# Reading an antibody interface with a DUF3303 family protein

Our target is a DUF3303 family protein from a Saprospiraceae bacterium: MTFLVIEKFNKDKIKLLYQRLEKEGRLMPEGIEYISSWIDIDITTCYQIVKGANIGQIQEWLTRWAGFAEFEIIPVIDSATASKIVLSEESQELKFC

Our starting antibody Fv, numbered sequentially along its heavy (H:) and light (L:) chains, is: VH: QVQLVQSGAEVKKPGSSVKVSCKASGGDLSLYAMSWVRQAPGQGLEWMGSISLREDSINYAQKFQGRVTITADESTSTAYMELSSLRSEDTAVYYCAREYILRFDHWGQGTLVTVSS VL: DIQMTQSPSSVSASVGDRVTITCRASQGVSKYVNWYQQKPGKAPKLLIYAASKLYSGVPSRFSGSGSGTDFTLTISSLQPEDFATYYCQQMYGPSTFGQGTKVEIK

Predicted starting complex, target first:
């Protein structure tokens, strides 16, 4: 399953976060796959795409970063998949812009 | 309209295996995950595992790890669940269910598997 | 595994009654709880997803609430077709169901 992880940095720990990331990596447990990450231009929030089995697995990973940011985990699908679902007769429940 | 049609009822001996099929019609199996859920007579629902062709992933419930194999054939839009080393406690109705964003929105009709000596 | 404990195990009710079923998770599961209705000999049907969202085609007398560990399914005015067994399900971890609540004719 694919997840968007929104990471709102603790402004007092941004440098420490990046120092740890450079030294130790993302500290992902087995079964979580990094896909991509994007930072806003003011360097306050990270938008990270990862794969994992479930929400709880992602949350376990994020406990290793407790205190560096606040996290929100959102299950997501790619835009091509969303288009196919919306255009099929089975997917009248979802709305996309 | 999505329909999930499962294979017919089976009677099995202890120690054997069973393979239940679930054919999806009116939908694309590659866009969704397929889960397997069983229900023993007079009992509740028990999740067994799931397969997602889109995510290229298979997940099993710990209780069934090592005994259950879940597969899918995209060309026929059919998912399969194989349960090995059958016991009398495995007597149940086995359902397939389509998973869309953390919910099972469509279910097969169920397949009764009876394990008796 | 995350255990889901439903209460009550059964309820005896009349048409027109308000029925409340609760489900408690052994740990926090956020909003990732679904509710299903099952009639004898039939597959379950999805009623509520993400704790409180009504699935398409489900009557508005069904509602869900809760977050974290405590969840509630409510039938505001019980109809003859609502006599069934109801299950909660968590999707936060490896999926698990509550043991079910049977709603019976009083």

Every structure and binding change here is a computational prediction, not an experimental observation.

## Around the target's N-terminus and Ile55

We begin with H:p.Glu55Tyr + L:p.Gly93His, and predicted affinity decreases sharply from our baseline, the starting antibody. H:Glu55 rests against target Met1, hydrogen-bonds to Thr2 and forms a salt bridge with Lys51, while L:Gly93 grazes target Asn54. Tyrosine cannot keep that salt bridge, a plausible cost, but the mutant gives us no reliable pose to inspect.

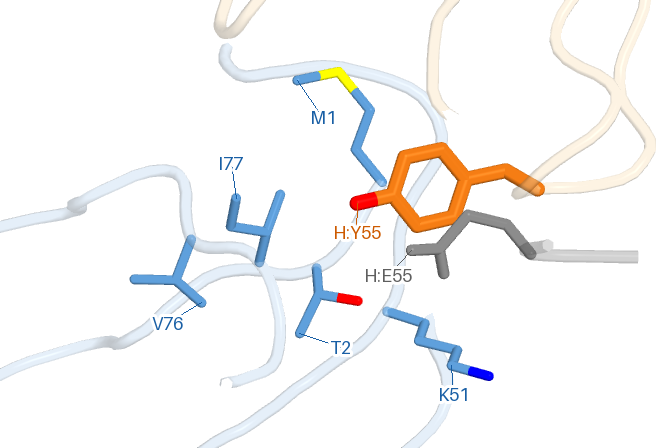
Here is H:p.Glu55Tyr near target Met1, Thr2 and Lys51, with the old side chain gray, the new one orange and the target blue. Dashes in these pictures mark polar contacts in a single prediction; the text goes by what most predictions agree on, which may be fewer bonds.

Next, L:p.Tyr92Ser + L:p.Gly93Pro ranks far lower. L:Tyr92 holds target Ile55 and Gly56 through packing and backbone hydrogen bonds. Serine removes the ring, and a neighboring proline could distort that backbone, although the new pose is too uncertain to tell.

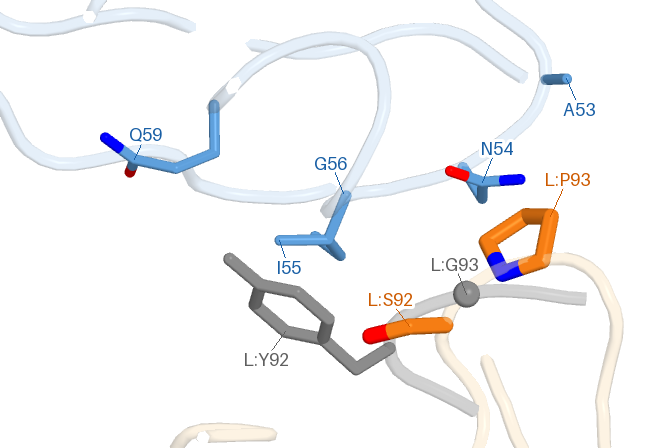
L:p.Tyr92Ser + L:p.Gly93Pro is overlaid on the earlier pose, beside target Asn54, Ile55 and Gly56.

H:p.Glu99Val + H:p.Tyr100Thr + L:p.Gly93His is computed to be strongly unfavorable. In the baseline, H:Glu99 brushes target Met1 and H:Tyr100 leans on target Ile85. This mutant cannot be placed reliably; losing the ring or crowding the glycine site might be responsible.

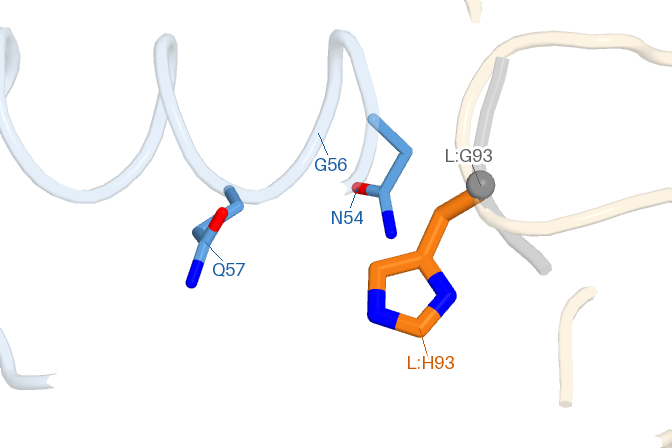
L:p.Gly93His appears with target Asn54, Gly56 and Gln57.

With H:p.Arg103Lys + L:p.Tyr32Val + L:p.Gly93Leu, predicted affinity decreases steeply, and no dependable pose emerges. H:Arg103 has no stable contact to lose, but L:Tyr32 covers target Ile55, which valine may not reach. Notice that every mutant so far also replaces L:Gly93, so we cannot separate the effects.

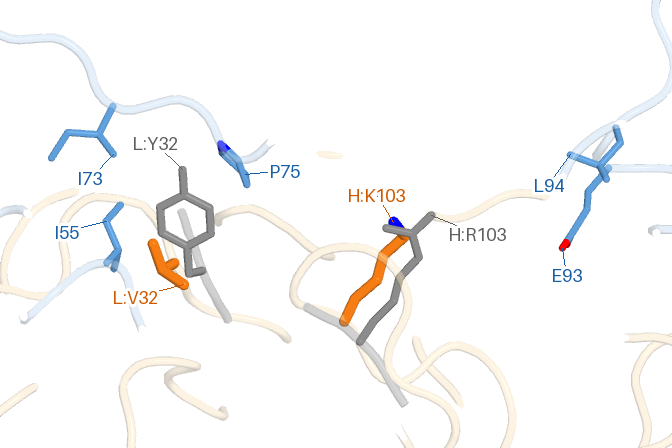
L:p.Tyr32Val + H:p.Arg103Lys is shown with target Ile55, Pro75, Glu93 and Leu94.

L:p.Ser30Leu + L:p.Tyr55His ranks about level with the baseline. Neither original residue engages the target consistently. The pose shifts, L:Leu30 just reaches target Ile55, and L:His55 remains unengaged. These look like peripheral positions, and we stay with the starting antibody.

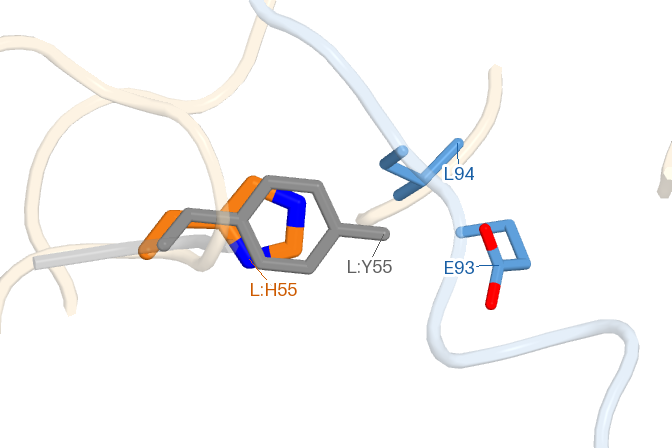
L:p.Tyr55His is drawn near target Glu93 and Leu94.

## The hydrophobic surface and the target's C-terminal tail

Now take H:p.Tyr100Phe + L:p.Tyr32Trp, which is computed to be favorable. H:Phe100 keeps target Ile85 and adds Leu94, while L:Trp32 keeps target Ile55 and adds Pro75. A less polar ring at one site and a broader ring at the other plausibly suit these nonpolar partners. Either could supply the gain, and both enter the baseline.

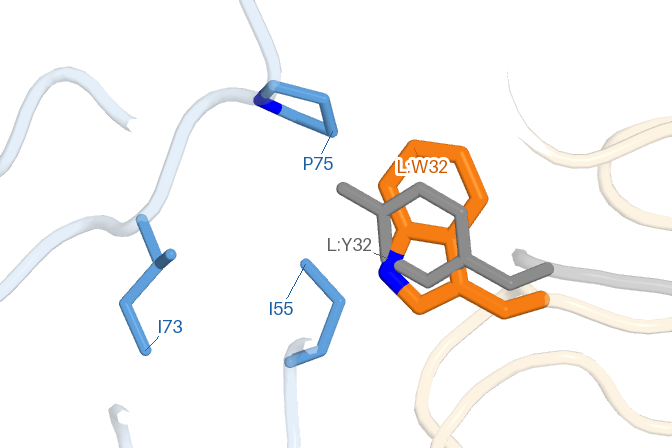
L:p.Tyr32Trp appears beside target Ile55, Ile73 and Pro75.

For H:p.Gly26Ser + H:p.Ser52Asp, predicted affinity increases. H:Gly26 skims target Glu90, whereas its replacement has no lasting contact, and H:52 has none before or after. The contacts do not explain this gain, but both mutations carry forward.

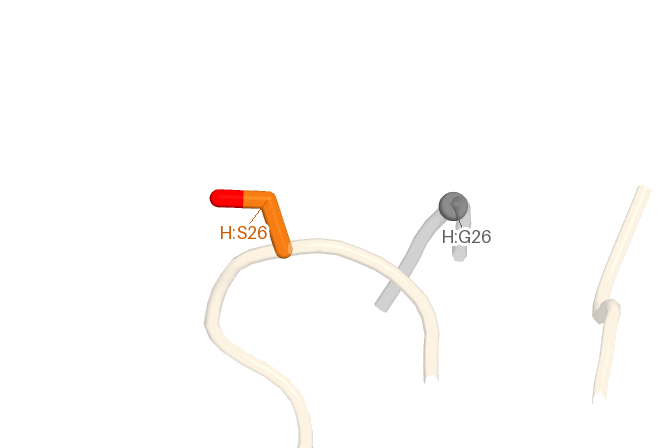
H:p.Gly26Ser is shown with the old binder overlaid on the new pose and no target residue close enough to draw.

H:p.Ile101Arg + H:p.Arg103Ser + L:p.Pro94Tyr ranks higher and becomes our baseline. H:101 trades packing against target Pro75 and Ile77 for a hydrogen bond to the backbone of target Lys95. L:94 goes from grazing target Asn54 to resting on Ala53, while H:103 stays without a steady partner.

Look also at the unchanged residues. H:Arg98 gains a salt bridge with target Glu90, L:Ser56 gains a hydrogen bond to the backbone of target Glu93, and H:Phe100 loses contact with target Ile77. A more polar grip on the tail may outweigh the lost packing, though no single mutation can claim the credit.

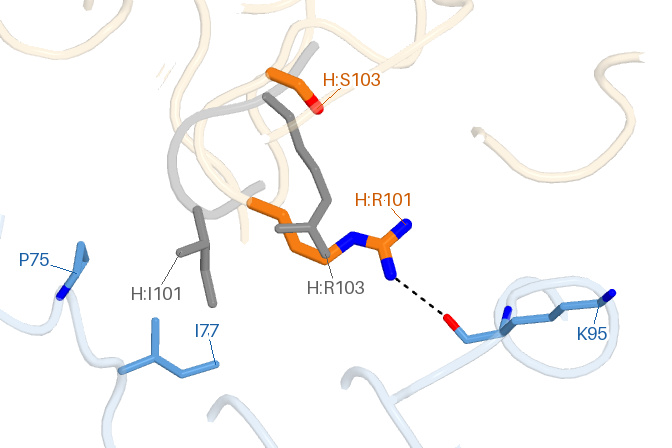
H:p.Ile101Arg + H:p.Arg103Ser is drawn with target Pro75, Ile77 and Lys95.

What about H:p.Asp52Ser + H:p.Arg101Ile + L:p.Tyr94Pro? Predicted affinity decreases. The hydrogen bonds to target Lys95 and Glu93 disappear, H:Ile101 finds no stable partner, and L:Pro94 gives up target Ala53 for a faint touch on Asn54. That supports the baseline's residues as a group, and we keep them.

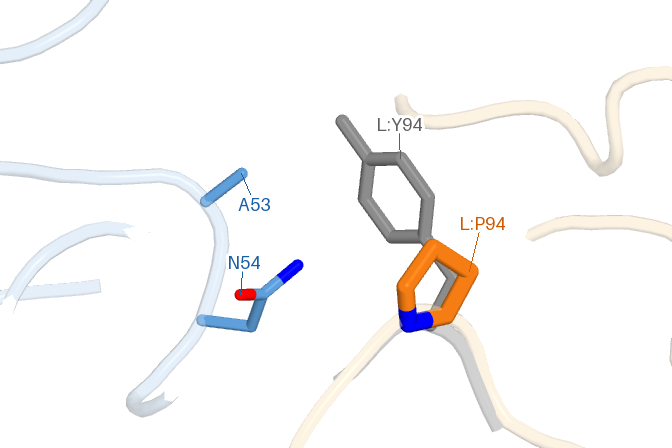
L:p.Tyr94Pro sits beside target Ala53 and Asn54.

## Around the target's Thr81 to Ile85 helix

H:p.Tyr32Leu + L:p.Tyr94Thr is computed to be highly unfavorable. H:32 goes from packing against target Ile85 to merely brushing it and Thr81, and L:94 leaves target Ala53 to skim Asn54. H:Arg54 gains a salt bridge to target Asp78 and a hydrogen bond to Thr81, yet these apparently cannot compensate for the missing rings.

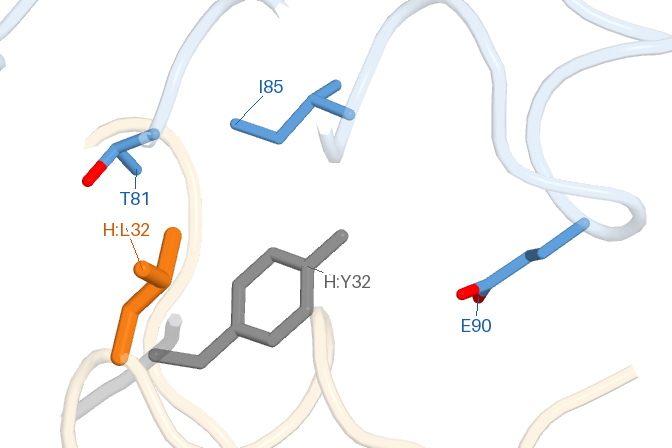
H:p.Tyr32Leu is shown with target Thr81, Ile85 and Glu90.

H:p.Arg54Gly + H:p.Phe100Ile ranks much lower. Glycine abandons target Thr81, and H:Ile100 loses target Leu94 while scarcely reaching Ile85. The pose also moves, and target Glu90 loses both its packing with H:Val2 and its salt bridge with H:Arg98. The larger side chains may therefore help seat the whole antibody.

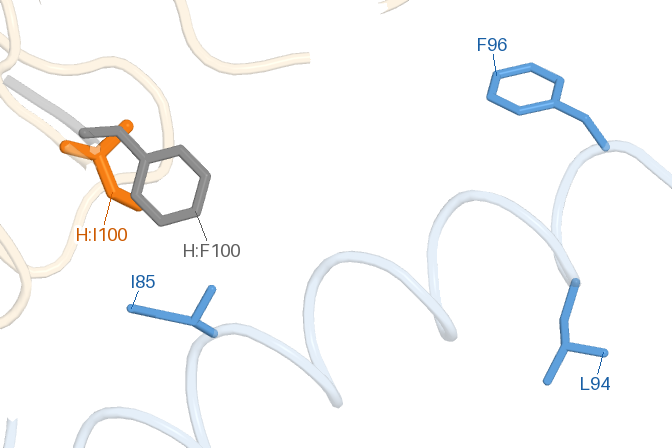
H:p.Phe100Ile appears with target Ile85, Leu94 and Phe96.

With H:p.Arg54Tyr + H:p.Glu55Leu, predicted affinity decreases greatly. H:54 moves from target Thr81 to Asp78, where the tyrosine packs and hydrogen-bonds. H:Leu55 retains target Met1 but loses the polar links to Thr2 and Lys51. As with the earlier tyrosine at H:55, the missing carboxylate is a reasonable suspect.

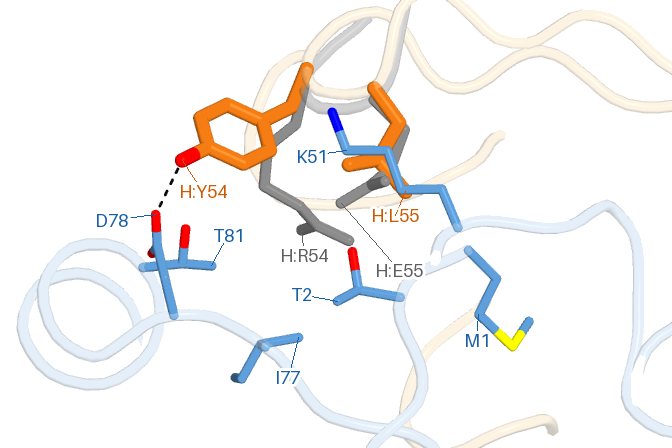
H:p.Arg54Tyr + H:p.Glu55Leu is drawn with target Met1, Thr2, Lys51, Asp78 and Thr81.

## The light-chain loops and the helix across the site

Now consider H:p.Arg54Gly + L:p.Tyr92Arg, which ranks far below the baseline. Target Thr81 again loses H:54. L:Arg92 preserves the backbone bonds and packing with target Ile55 and Gly56, and replaces tyrosine's packing against Gln59 with a hydrogen bond. H:Gln1 also gains one to target Glu93. Added hydrogen bonds, you see, do not guarantee a better prediction.

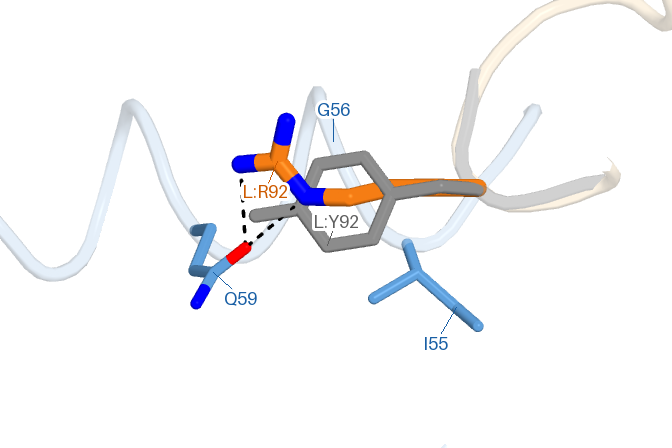
L:p.Tyr92Arg appears beside target Ile55, Gly56 and Gln59.

H:p.Leu31Phe + L:p.Gly93Phe is computed to be very unfavorable. H:31 still lies against target Thr81 and Lys84, and L:93 goes from grazing target Asn54 to packing against it and Gly56. Contacts alone do not account for the drop. Perhaps the light-chain loop needs glycine's small size or backbone freedom, which would also fit the histidine, proline and leucine mutants.

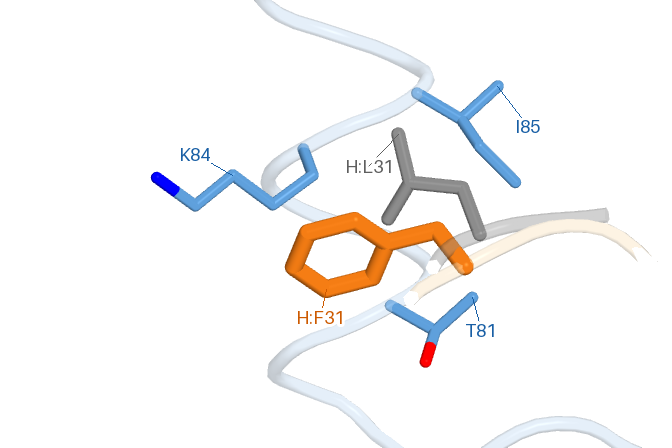
H:p.Leu31Phe is shown against target Thr81, Lys84 and Ile85.

For H:p.Ser103Leu + L:p.Trp32Tyr + L:p.Tyr94Pro, predicted affinity decreases. H:103 has no regular partner either way. L:Tyr32 holds target Ile55 but loses Pro75, and L:Pro94 exchanges target Ala53 for a glancing contact with Asn54. Reduced light-chain packing is the likeliest reading.

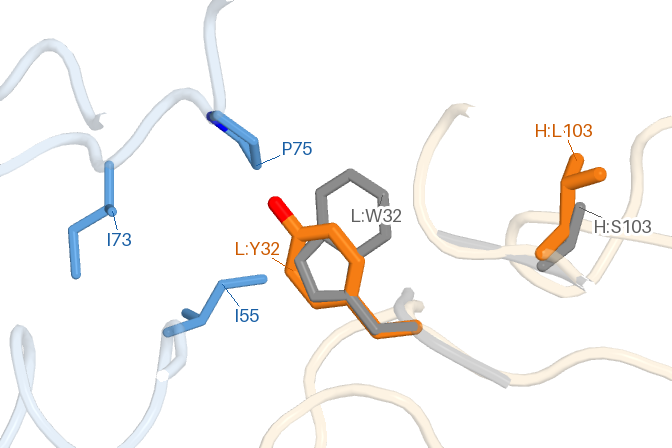
L:p.Trp32Tyr + H:p.Ser103Leu appears with target Ile55, Ile73 and Pro75.

## The nonpolar contacts at target Ile85, Ile55 and Pro75

H:p.Glu99Ser + H:p.Phe100Leu + L:p.Tyr92His ranks lower by a wide margin. H:99 loses its light touch on target Met1, while H:Leu100 releases target Leu94 and hardly meets Ile85. L:His92 keeps the backbone bonds and adds a hydrogen bond to target Gln59, but stops packing against Ile55. Leucine at H:100, like isoleucine, seems a poor substitute for a ring.

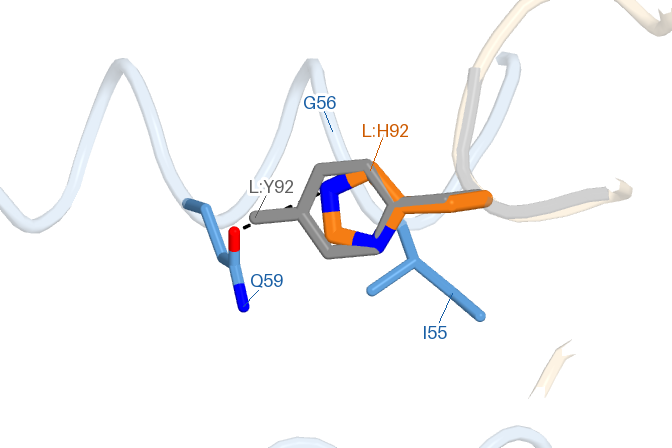
L:p.Tyr92His is drawn beside target Ile55, Gly56 and Gln59.

With H:p.Leu31Ile + L:p.Tyr55Leu, predicted affinity is essentially unchanged, and the baseline stands. H:31 keeps target Lys84 and swaps Thr81 for Ile85, while L:55 loses a marginal contact with target Leu94. The hydrogen bond from L:Ser56 to target Glu93 also goes, suggesting that it is dispensable.

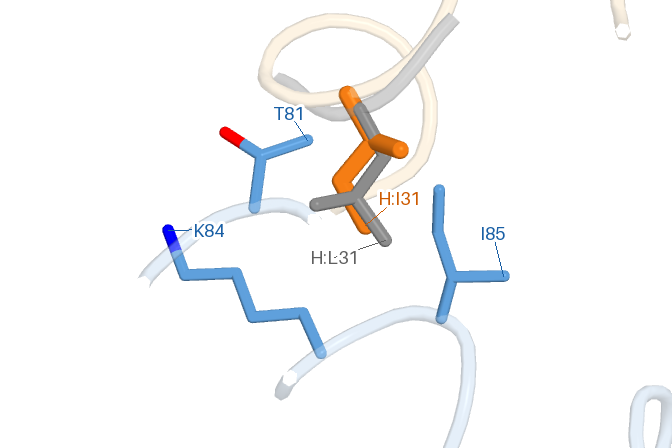
H:p.Leu31Ile appears with target Thr81, Lys84 and Ile85.

H:p.Leu102Val + L:p.Trp32Ser is computed to be unfavorable. The shorter H:Val102 retains target Pro75 but lets go of Met1. L:Ser32 loses target Pro75 and only skims Ile55. Both mutations shrink side chains over a nonpolar surface, which probably explains the cost, and neither is kept.

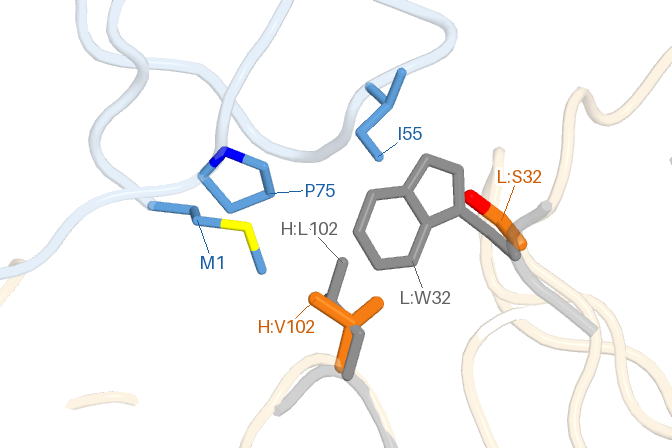
H:p.Leu102Val + L:p.Trp32Ser is shown with target Met1, Ile55 and Pro75.

## The whole interface

Our best design, then, carries H:p.Gly26Ser + H:p.Ser52Asp + H:p.Tyr100Phe + H:p.Ile101Arg + H:p.Arg103Ser + L:p.Tyr32Trp + L:p.Pro94Tyr. It ranks far higher than the start, and its interface is confidently predicted.

Here is its sequence: VH: QVQLVQSGAEVKKPGSSVKVSCKASSGDLSLYAMSWVRQAPGQGLEWMGSIDLREDSINYAQKFQGRVTITADESTSTAYMELSSLRSEDTAVYYCAREFRLSFDHWGQGTLVTVSS VL: DIQMTQSPSSVSASVGDRVTITCRASQGVSKWVNWYQQKPGKAPKLLIYAASKLYSGVPSRFSGSGSGTDFTLTISSLQPEDFATYYCQQMYGYSTFGQGTKVEIK

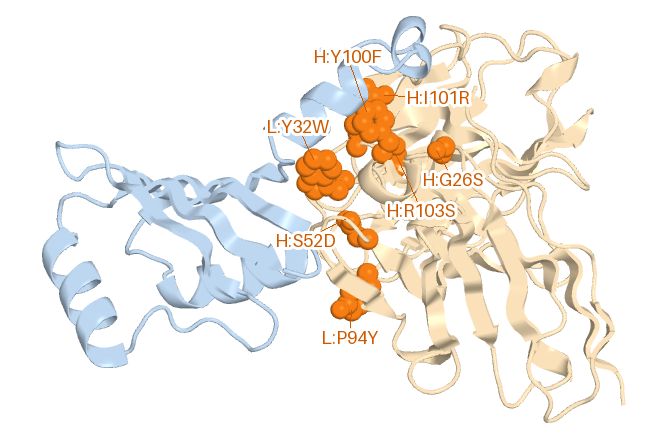
The whole complex shows the target in pale blue, the binder in pale orange and the side chains changed from the start as orange spheres.

So what does this target want? Because the mutations always come in groups, each preference is an inference. The predictions favor broad aromatic side chains over its nonpolar surface: H:Phe100 on target Ile85 and Leu94, H:Tyr32 on target Ile85, L:Trp32 on target Ile55 and Pro75, and L:Tyr94 on target Ala53. L:Tyr92 combines packing with backbone bonds at target Ile55 and Gly56. Aliphatic residues fill in, with H:Leu102 spanning target Met1 and Pro75, and leucine or isoleucine at H:31 against target Lys84.

Around that packing, they favor an acid at H:55 for target Thr2 and Lys51, and arginines at H:54, H:98 and H:101 for target Thr81, Glu90 and the Lys95 backbone, respectively. They also favor H:Ser26 with H:Asp52, for reasons the contacts leave open.

They argue against replacing L:Gly93, removing the charge at H:55, or shrinking the contacting rings, even when new hydrogen bonds appear in exchange.